Substitutions in an antibody against a Halobacteriales thioredoxin

The target is thiol reductase thioredoxin from Halobacteriales: MSVSLMDFHADWCGPCKTQDPILDELKNDWGDRFDLEKVNVDEEQDVANEYQVRSLPTLIVENDDGVVERFVGVTQREDIEDALERAGA

The starting antibody Fv, with its heavy chain (HC) and light chain (LC) each numbered sequentially: VH: EVKLVESGGGLVQPGGSRKLSCAASGFTFRRYVMAWVRQAPGKGPEWVAFILRMLGITYYADTVTGRFTISRENAKNTLYLEMSSLRSEDTAMYYCARRGPGDTYGKILDYWGQGTSVTVSS VL: DVVMTQTPLSLPVSLGDQASISCRSSQSLLTSSGNTFLHWYLQKPGQSPKLLIYKVSNRFSGVPDRFSGSGSGTDFTLKISRVEAEDLGVYFCSQSSYIPITFGGGTKLEIK

This is the structural model for those sequences.
Amino acid sequence: MSVSLMDFHADWCGPCKTQDPILDELKNDWGDRFDLEKVNVDEEQDVANEYQVRSLPTLIVENDDGVVERFVGVTQREDIEDALERAGA
Amino acid sequence: EVKLVESGGGLVQPGGSRKLSCAASGFTFRRYVMAWVRQAPGKGPEWVAFILRMLGITYYADTVTGRFTISRENAKNTLYLEMSSLRSEDTAMYYCARRGPGDTYGKILDYWGQGTSVTVSS
Amino acid sequence: DVVMTQTPLSLPVSLGDQASISCRSSQSLLTSSGNTFLHWYLQKPGQSPKLLIYKVSNRFSGVPDRFSGSGSGTDFTLKISRVEAEDLGVYFCSQSSYIPITFGGGTKLEIK
């Protein structure tokens, strides 16, 4: 079961900068247990639309079966970890 | 190593049909937008279609809309192109290509397969 | 659709020469996000295109530093500082700022 965490962001998004260190620490601690993917909505508008991302930051936890969890707004590490475990990470 | 292997090409009569396949390996297939690109002899490449990730939203070039269908099976790491109402101008090498991930590569086709040839001739 | 025009169509060189290939787009490739999605590919004989340069000037993984890209707006250039035998083939520029993505007709780099 492959697990990914998608971080939808943009250069103009202030709250995304608050989210970034939380994700960096999480990825450092969890390592290869999941893939961290940063999606710039100004560069990949079609992917952002596919996932119906309407505000930033938005985090999506996804595995081989589909979307497991969606978070809108700055999200704390504990909530992300719970979603990653439910996805099979 | 990223690897894309196309198959299913060959000689087809005008008005005929053909289904191409692309086997992907070396990356998490479901995370990538995938494309078909074709290249007629002596010409530059021509984009044919995109298919997005999990929901499989599709985009087509005007030259193939209504005749070609792109699809994917993420569980099998396989991309498809169903072609119908084939014309002589569809004669080309058909490449499977991956669109680069994340915010670095956005809209670039970073890896291409070796291609499979489709010849439409009477 | 954005038309990509390459010059020259054929570029004969001696090994060790500097080579320069031009690509012009029918409209500006600068997007509202400030990105310019102009790319270069090399297609060696009997092979598929391989990415060399993305977003004007960034070398793709494994591409030697003798390759460089530059330009803005509608005018772009690929330079090879010292041509080697492995560099021979057909070079294509491509834009992905707009759908449909489009490619140039190619520039054949060959031994004179």

All structures and binding outcomes here are computational predictions, not measurements.

What does HC D103W do? In CDR-H3, Asp103 hydrogen-bonds to target His9, pairs backbones with Lys38 and rests against Asn40. The mutant is a poorer predicted binder than the parent sequence, the best design so far. Tryptophan only grazes the target, probably because its bulky ring does not fit this polar site.

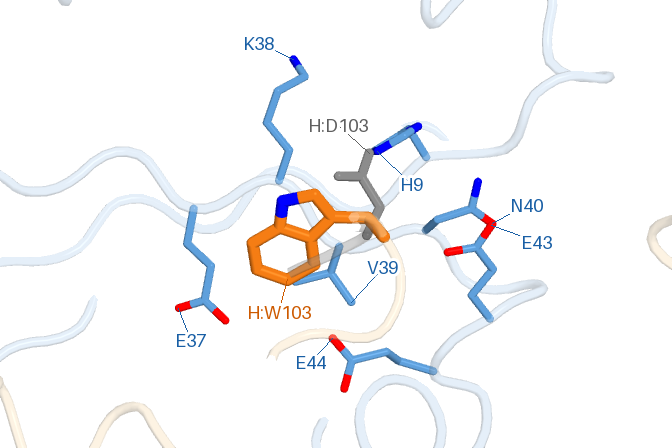
HC D103W near target His9, Lys38 and Asn40, with the old side chain in gray, the new one in orange and target residues in blue. Throughout, dashed lines are the polar contacts of just the one model drawn; the text counts only contacts that most of the models share.

How does HC R99I fare? Arg99, also in CDR-H3, forms salt bridges with target Glu44 and Asp46. By the score, the mutant is far inferior. No reliable placement on the target emerges, which suggests that the lost charge pairs help anchor the antibody.

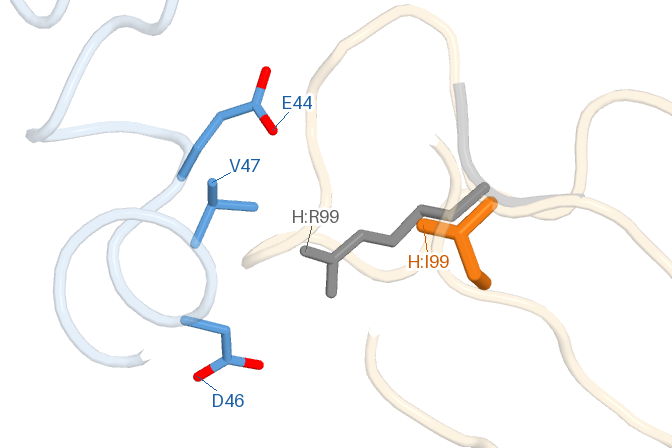
HC R99I beside target Glu44, Asp46 and Val47.

What about HC R99S, which puts a small polar residue in place of the same salt-bridging arginine? This is a much poorer predicted binder. Its position on the target is uncertain. Serine can hydrogen-bond, but it presumably lacks the reach and charge to hold the two carboxylates.

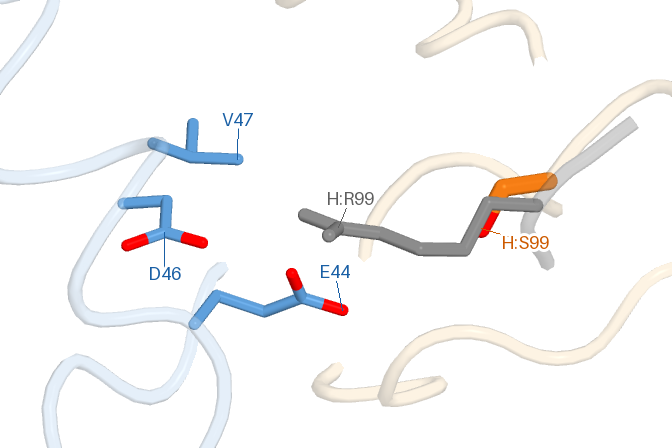
HC R99S beside target Glu44, Asp46 and Val47.

How does HC D103I compare, with isoleucine replacing the aspartate that meets target His9, Lys38 and Asn40? The score ranks it as inferior. Ile103 keeps no lasting contact. HC Arg53 gains packing against target Tyr51 and a salt bridge to Glu62, but these apparently do not make up for the lost hydrogen bonds.

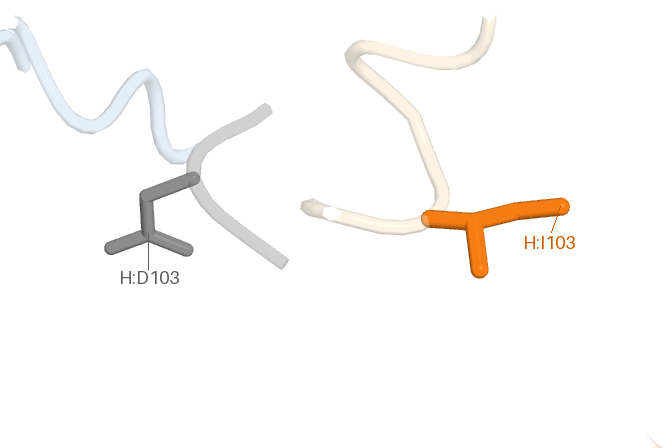
HC D103I, with the old binder laid onto the new pose and no target residue near enough to draw.

What follows from HC R31L? In CDR-H1, Arg31 lies against target Asp35 and Glu37 and forms salt bridges with both. The result is a poorer predicted binder. Leucine touches both acids and Ser4, and HC Arg53 gains contact with target Val47. The likely cost is that, in this parent sequence, the two acids lose a positive partner.

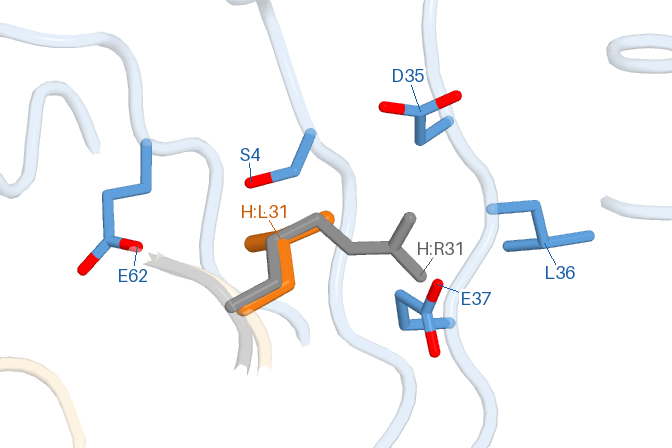
HC R31L near target Ser4, Asp35 and Glu37.

What happens when HC L52R, R99Y, D103T and T104K are combined? Leu52 in CDR-H2 rests on target Asp46 and Glu50, Arg99 and Asp103 make the polar contacts already described, and Thr104 brushes Glu43. The mutant is far inferior by the score. It has no dependable binding arrangement. Losing Arg99 could be enough, but the four effects cannot be separated.

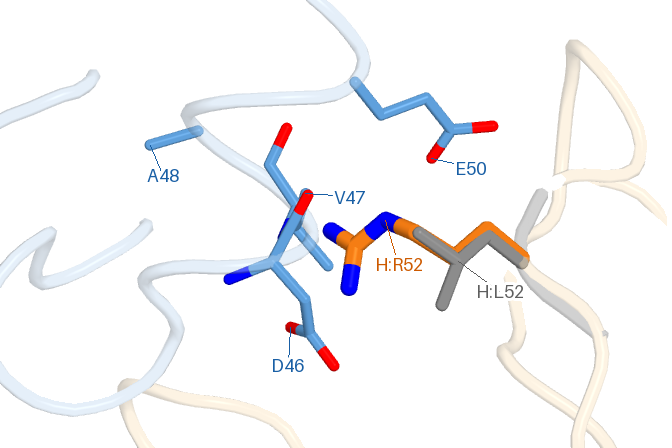
HC L52R near target Asp46, Val47 and Glu50, with the mutant laid onto the earlier design's pose.

And HC T28E, L55V, R99I and G100N together? Thr28 grazes target Ser2 and Asp35, Leu55 meets Glu50 through packing and a backbone hydrogen bond, Arg99 pairs with its two acids, and Gly100 skims Glu44. A much poorer predicted binder results. Its docking is unresolved, as with R99I alone, so little can be learned about the other three substitutions.

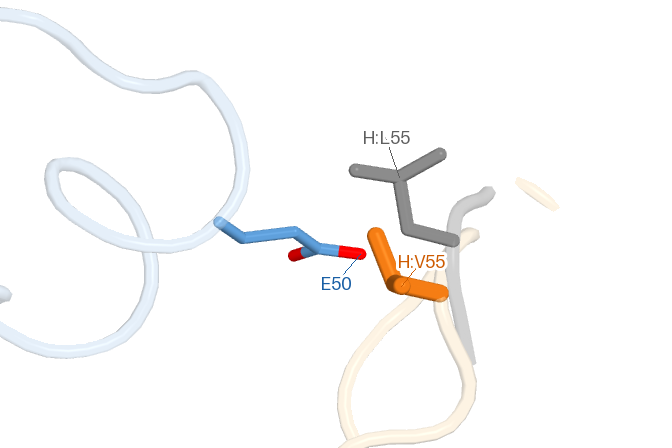
HC L55V beside target Glu50.

What is the effect of HC L52F, at the leucine lying against target Asp46 and Glu50? This mutant is inferior by the score. Phenylalanine keeps both contacts and adds Val47, while HC Asp103 ends up near the like-charged target Glu44. The larger ring may shift the fit enough to bring those negative charges together.

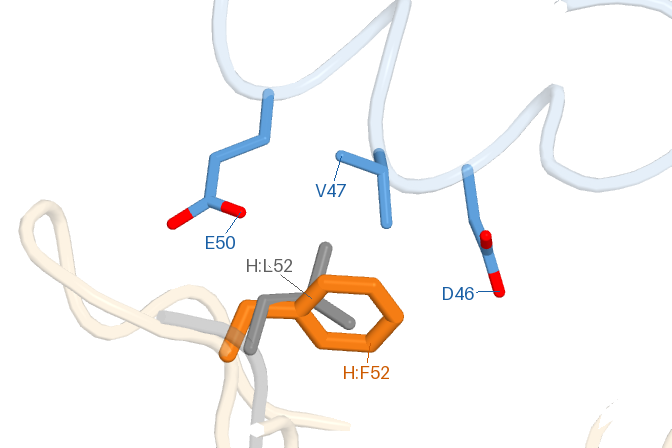
HC L52F against target Asp46, Val47 and Glu50.

How does HC R99V perform, with valine replacing the partner of target Glu44 and Asp46? It is a far poorer predicted binder. The complex cannot be modelled with confidence. Like isoleucine and serine, valine is short and neutral, which again points to the missing salt bridges.

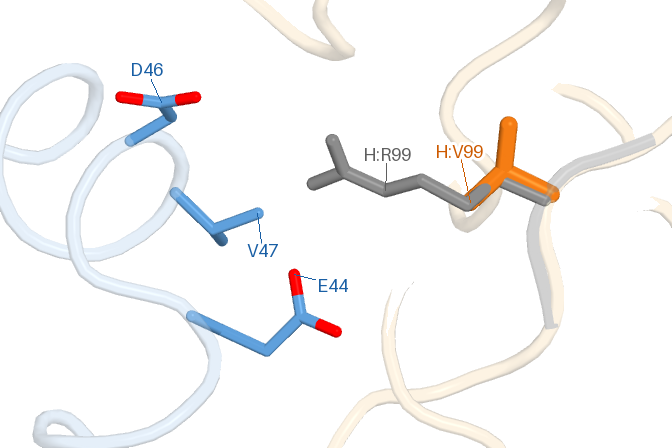
HC R99V beside target Glu44, Asp46 and Val47.

What does HC V33Y change? Val33 in CDR-H1 only just reaches target Val47. By the score, the mutant is inferior. Tyrosine settles against Val47, and HC Arg53 gains contacts with target Met6 and Tyr51. However, HC Arg30 trades its hydrogen bonds to target Ser2 and Ser4 for one to the Asp64 backbone. The added bulk seems to displace neighboring contacts.

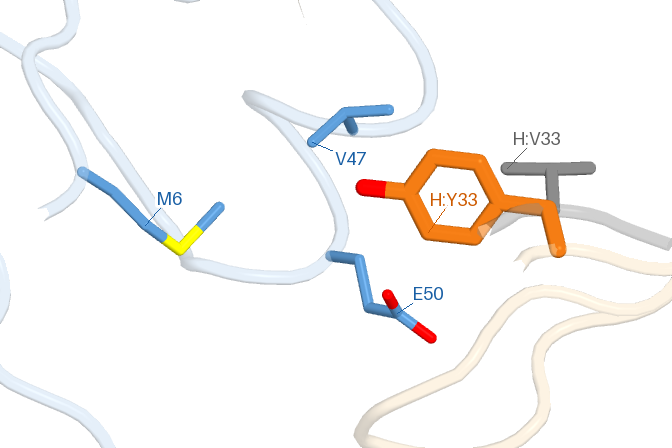
HC V33Y near target Met6, Val47 and Glu50.

What comes of LC I99N? Ile99 in CDR-L3 has no consistent contact with the target. The mutant is a better predicted binder and becomes the parent sequence. Asn99 also stays off the target. Elsewhere, HC Arg53 gains packing on target Met6 and HC Asp103 hydrogen-bonds to the Asn40 backbone, while HC Gly102 loses its bond to target Glu44. The effect appears indirect, and the contacts do not clearly explain it.

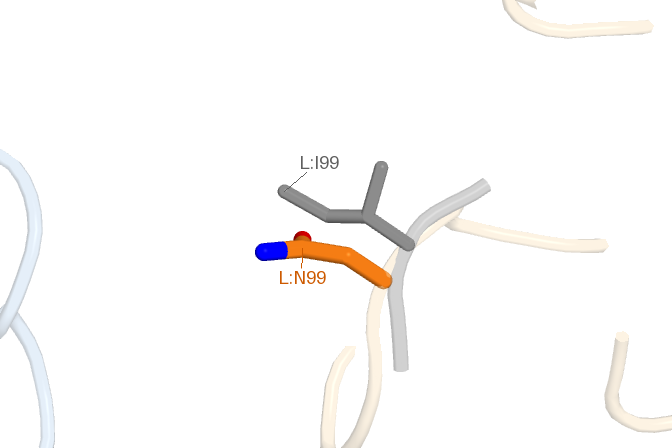
LC I99N, with no target residue near enough to draw.

How does HC M54V compare with this new parent sequence? Met54 in CDR-H2 hydrogen-bonds to target Glu50 through its backbone. The score places the mutant as far inferior. No trustworthy pose is found. Valine branches close to the backbone and may distort the loop around Glu50, though the contacts alone cannot establish this.

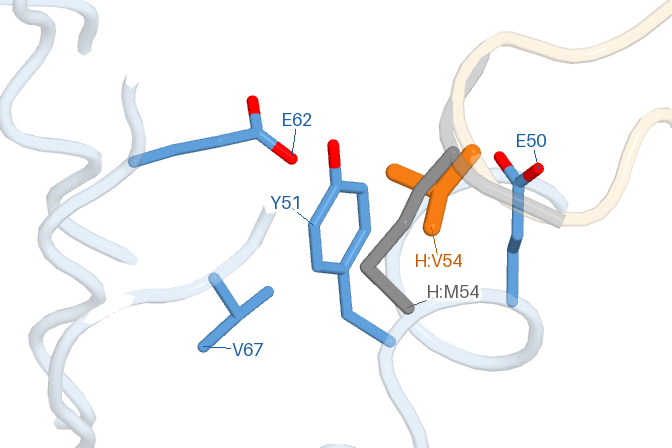
HC M54V near target Glu50, Tyr51, Glu62 and Val67.

What if HC R30D, L52M, M54L and L55R are made at once? Arg30 hydrogen-bonds to target Ser2 and Ser4 and forms salt bridges with Glu62 and Asp64, while the three CDR-H2 residues all contact Glu50. The combination is a much poorer predicted binder. Where it would sit is unclear. Reversing a charge beside two acids is a plausible cause, as is disturbing CDR-H2, but neither is isolated.

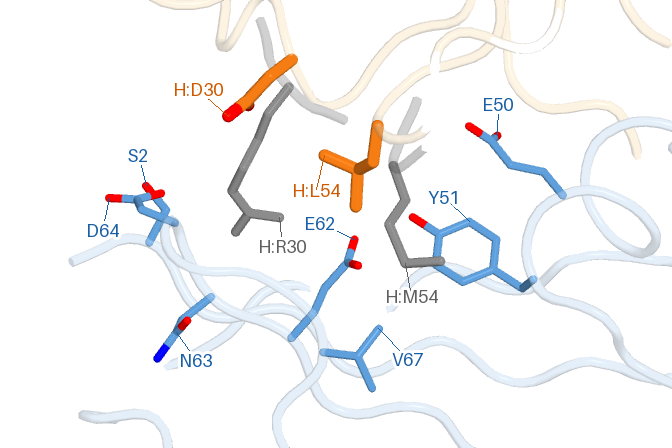
HC R30D and M54L near target Ser2, Glu50, Tyr51, Glu62 and Asp64.

What does HC D103G do? Here Asp103 hydrogen-bonds to target His9 and to the backbones of Lys38 and Asn40. The mutant is inferior by the score. The glycine backbone bonds to target Glu43 instead, and HC Gly102 and Lys107 gain contacts with target Glu44. As with tryptophan and isoleucine, the original hydrogen bonds disappear, so the aspartate probably helps hold the loop in place.

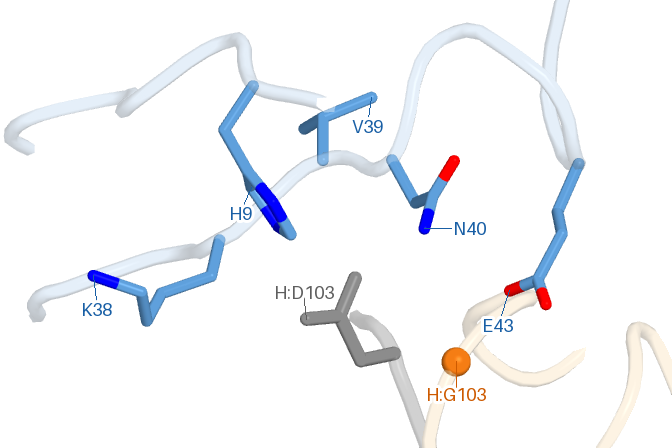
HC D103G near target His9, Lys38, Asn40 and Glu43.

How do HC R53Y, R99Y and G106K fare alongside LC F37Y? Arg53 forms salt bridges with target Glu37 and Glu62 and also contacts Met6 and Glu50. Arg99 pairs with target Glu44 and Asp46, Gly106 brushes Glu44, and Phe37 rests on Glu43. This is a far poorer predicted binder. No convincing complex emerges. Removing two salt-bridging arginines is the likeliest explanation, although each substitution's share is unknown.

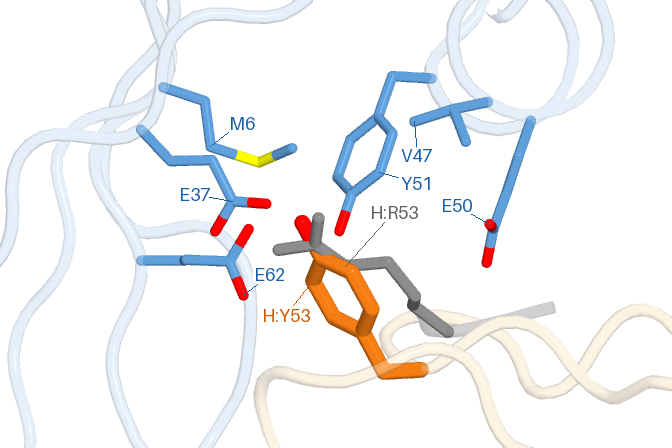
HC R53Y near target Met6, Glu37, Glu50 and Glu62.

What about HC P101R? Pro101 in CDR-H3 makes no persistent contact with the target. The mutant is far superior by the score and is carried forward as the parent sequence. Arg101 forms salt bridges with target Asp35 and Glu37, while HC Arg31 gives up its bridge to Glu37. HC Gly102 regains its bond to target Glu44, and LC Ser33 engages target Glu43. A long, positive side chain probably suits this acidic patch, and removing proline may also let the loop adjust.

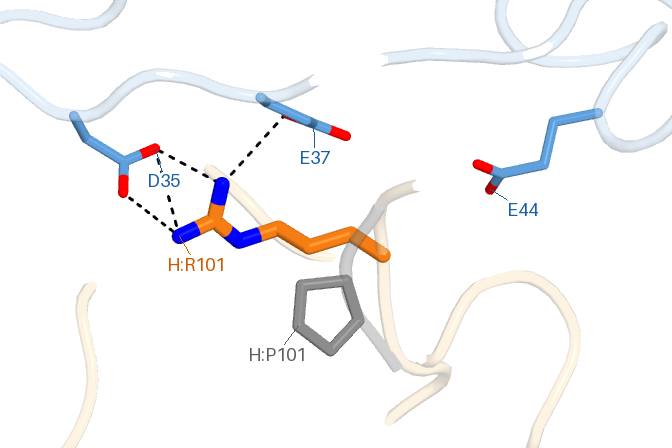
HC P101R near target Asp35, Glu37 and Glu44.

What results from HC R31F and G56Y with LC S33T and I101P? Arg31 now hydrogen-bonds to target Ser4 and touches Asp35, Gly56 skims Glu50, Ser33 bonds to Glu43, and Ile101 has no regular contact. The mutant is a better predicted binder, so all four substitutions enter the parent sequence.

HC Phe31 lies against target Ser2, Ser4, Glu62 and Asn63, and the HC Tyr56 backbone bonds to target Glu50. LC Thr33 keeps the bond to target Glu43 and adds packing on Asp42, while LC Pro101 stays clear. HC Thr28 takes over hydrogen bonding to target Ser2 from HC Arg30, which bonds to the target Asp64 backbone. No single substitution can be credited. Unlike the situation with R31L, HC Arg101 now pairs with target Asp35 and Glu37, which may free position 31 for an uncharged residue.

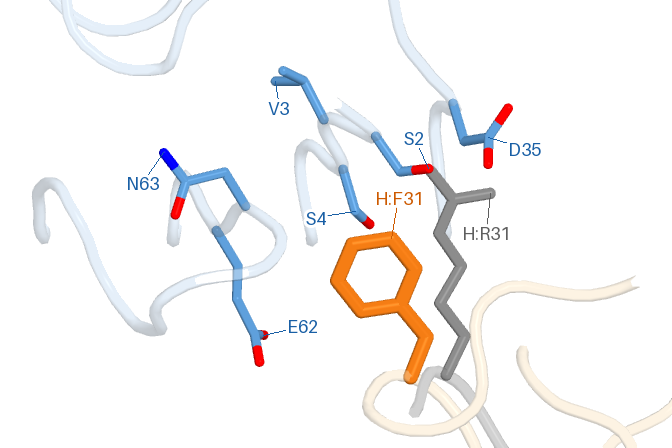
HC R31F near target Ser2, Ser4, Glu62 and Asn63.

How does HC R99E behave, reversing the charge that faces target Glu44 and Asp46? By the score, it is inferior to the parent sequence. Both salt bridges vanish, and Glu99 sits near target Glu44, where repulsion is expected. HC Tyr59 gains a hydrogen bond to target Asp46, while HC Arg53 loses its packing on target Met6 and its bond to Tyr51. The drop is smaller than with the neutral replacements, perhaps because this parent sequence has more support elsewhere, including HC Arg101.

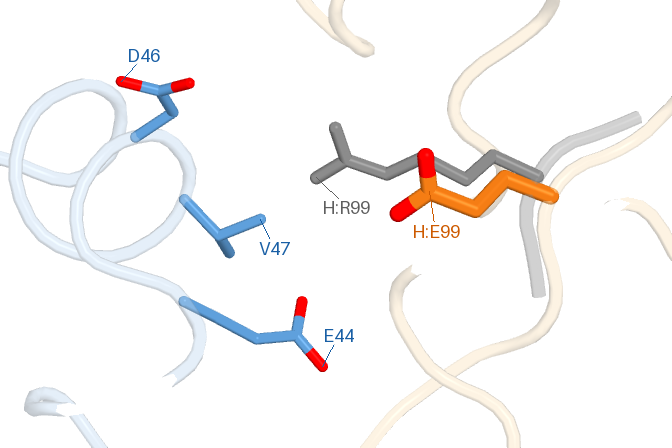
HC R99E beside target Glu44, Asp46 and Val47.

The best design overall carries HC R31F, G56Y and P101R with LC S33T, I99N and I101P. It is a far better predicted binder than the starting antibody, and its interface is modelled with confidence.

Its sequence is: VH: EVKLVESGGGLVQPGGSRKLSCAASGFTFRFYVMAWVRQAPGKGPEWVAFILRMLYITYYADTVTGRFTISRENAKNTLYLEMSSLRSEDTAMYYCARRGRGDTYGKILDYWGQGTSVTVSS VL: DVVMTQTPLSLPVSLGDQASISCRSSQSLLTSTGNTFLHWYLQKPGQSPKLLIYKVSNRFSGVPDRFSGSGSGTDFTLKISRVEAEDLGVYFCSQSSYNPPTFGGGTKLEIK

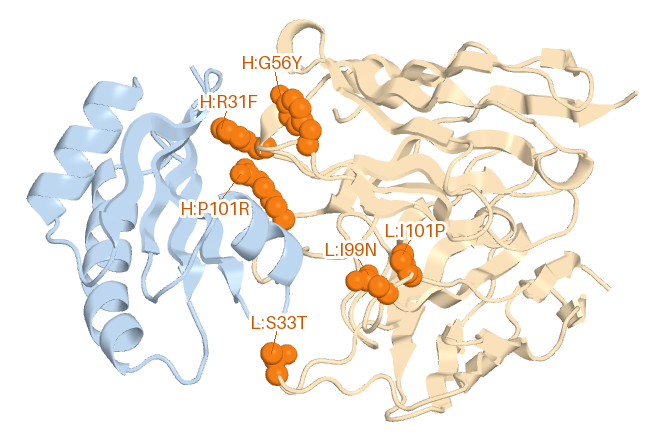
The whole final complex, with the target in pale blue, the binder in pale orange and side chains that differ from the start as orange spheres.

Against this acidic target, the predictions favor arginines placed to reach pairs of carboxylates: HC Arg99 for target Glu44 and Asp46, HC Arg101 for Asp35 and Glu37, and HC Arg53 for Glu37 and Glu62. They also favor the small, polar HC Asp103 at target His9, Lys38 and Asn40, and a CDR-H2 backbone that hydrogen-bonds to target Glu50. In the best design, HC Phe31 supplies packing near target Ser2 and Ser4, while polar LC Thr33 and Asn35 bond to target Glu43, though these roles are not tested singly.

The predictions argue against neutral or acidic residues at HC 99, replacing HC Asp103, valine at HC 54, and the larger aromatic rings tried at HC 33 and 52. Leucine at HC 31 is also disfavored while the arginine there still pairs with target Asp35 and Glu37. Extra packing tends to score poorly when it comes at the expense of established salt bridges and hydrogen bonds.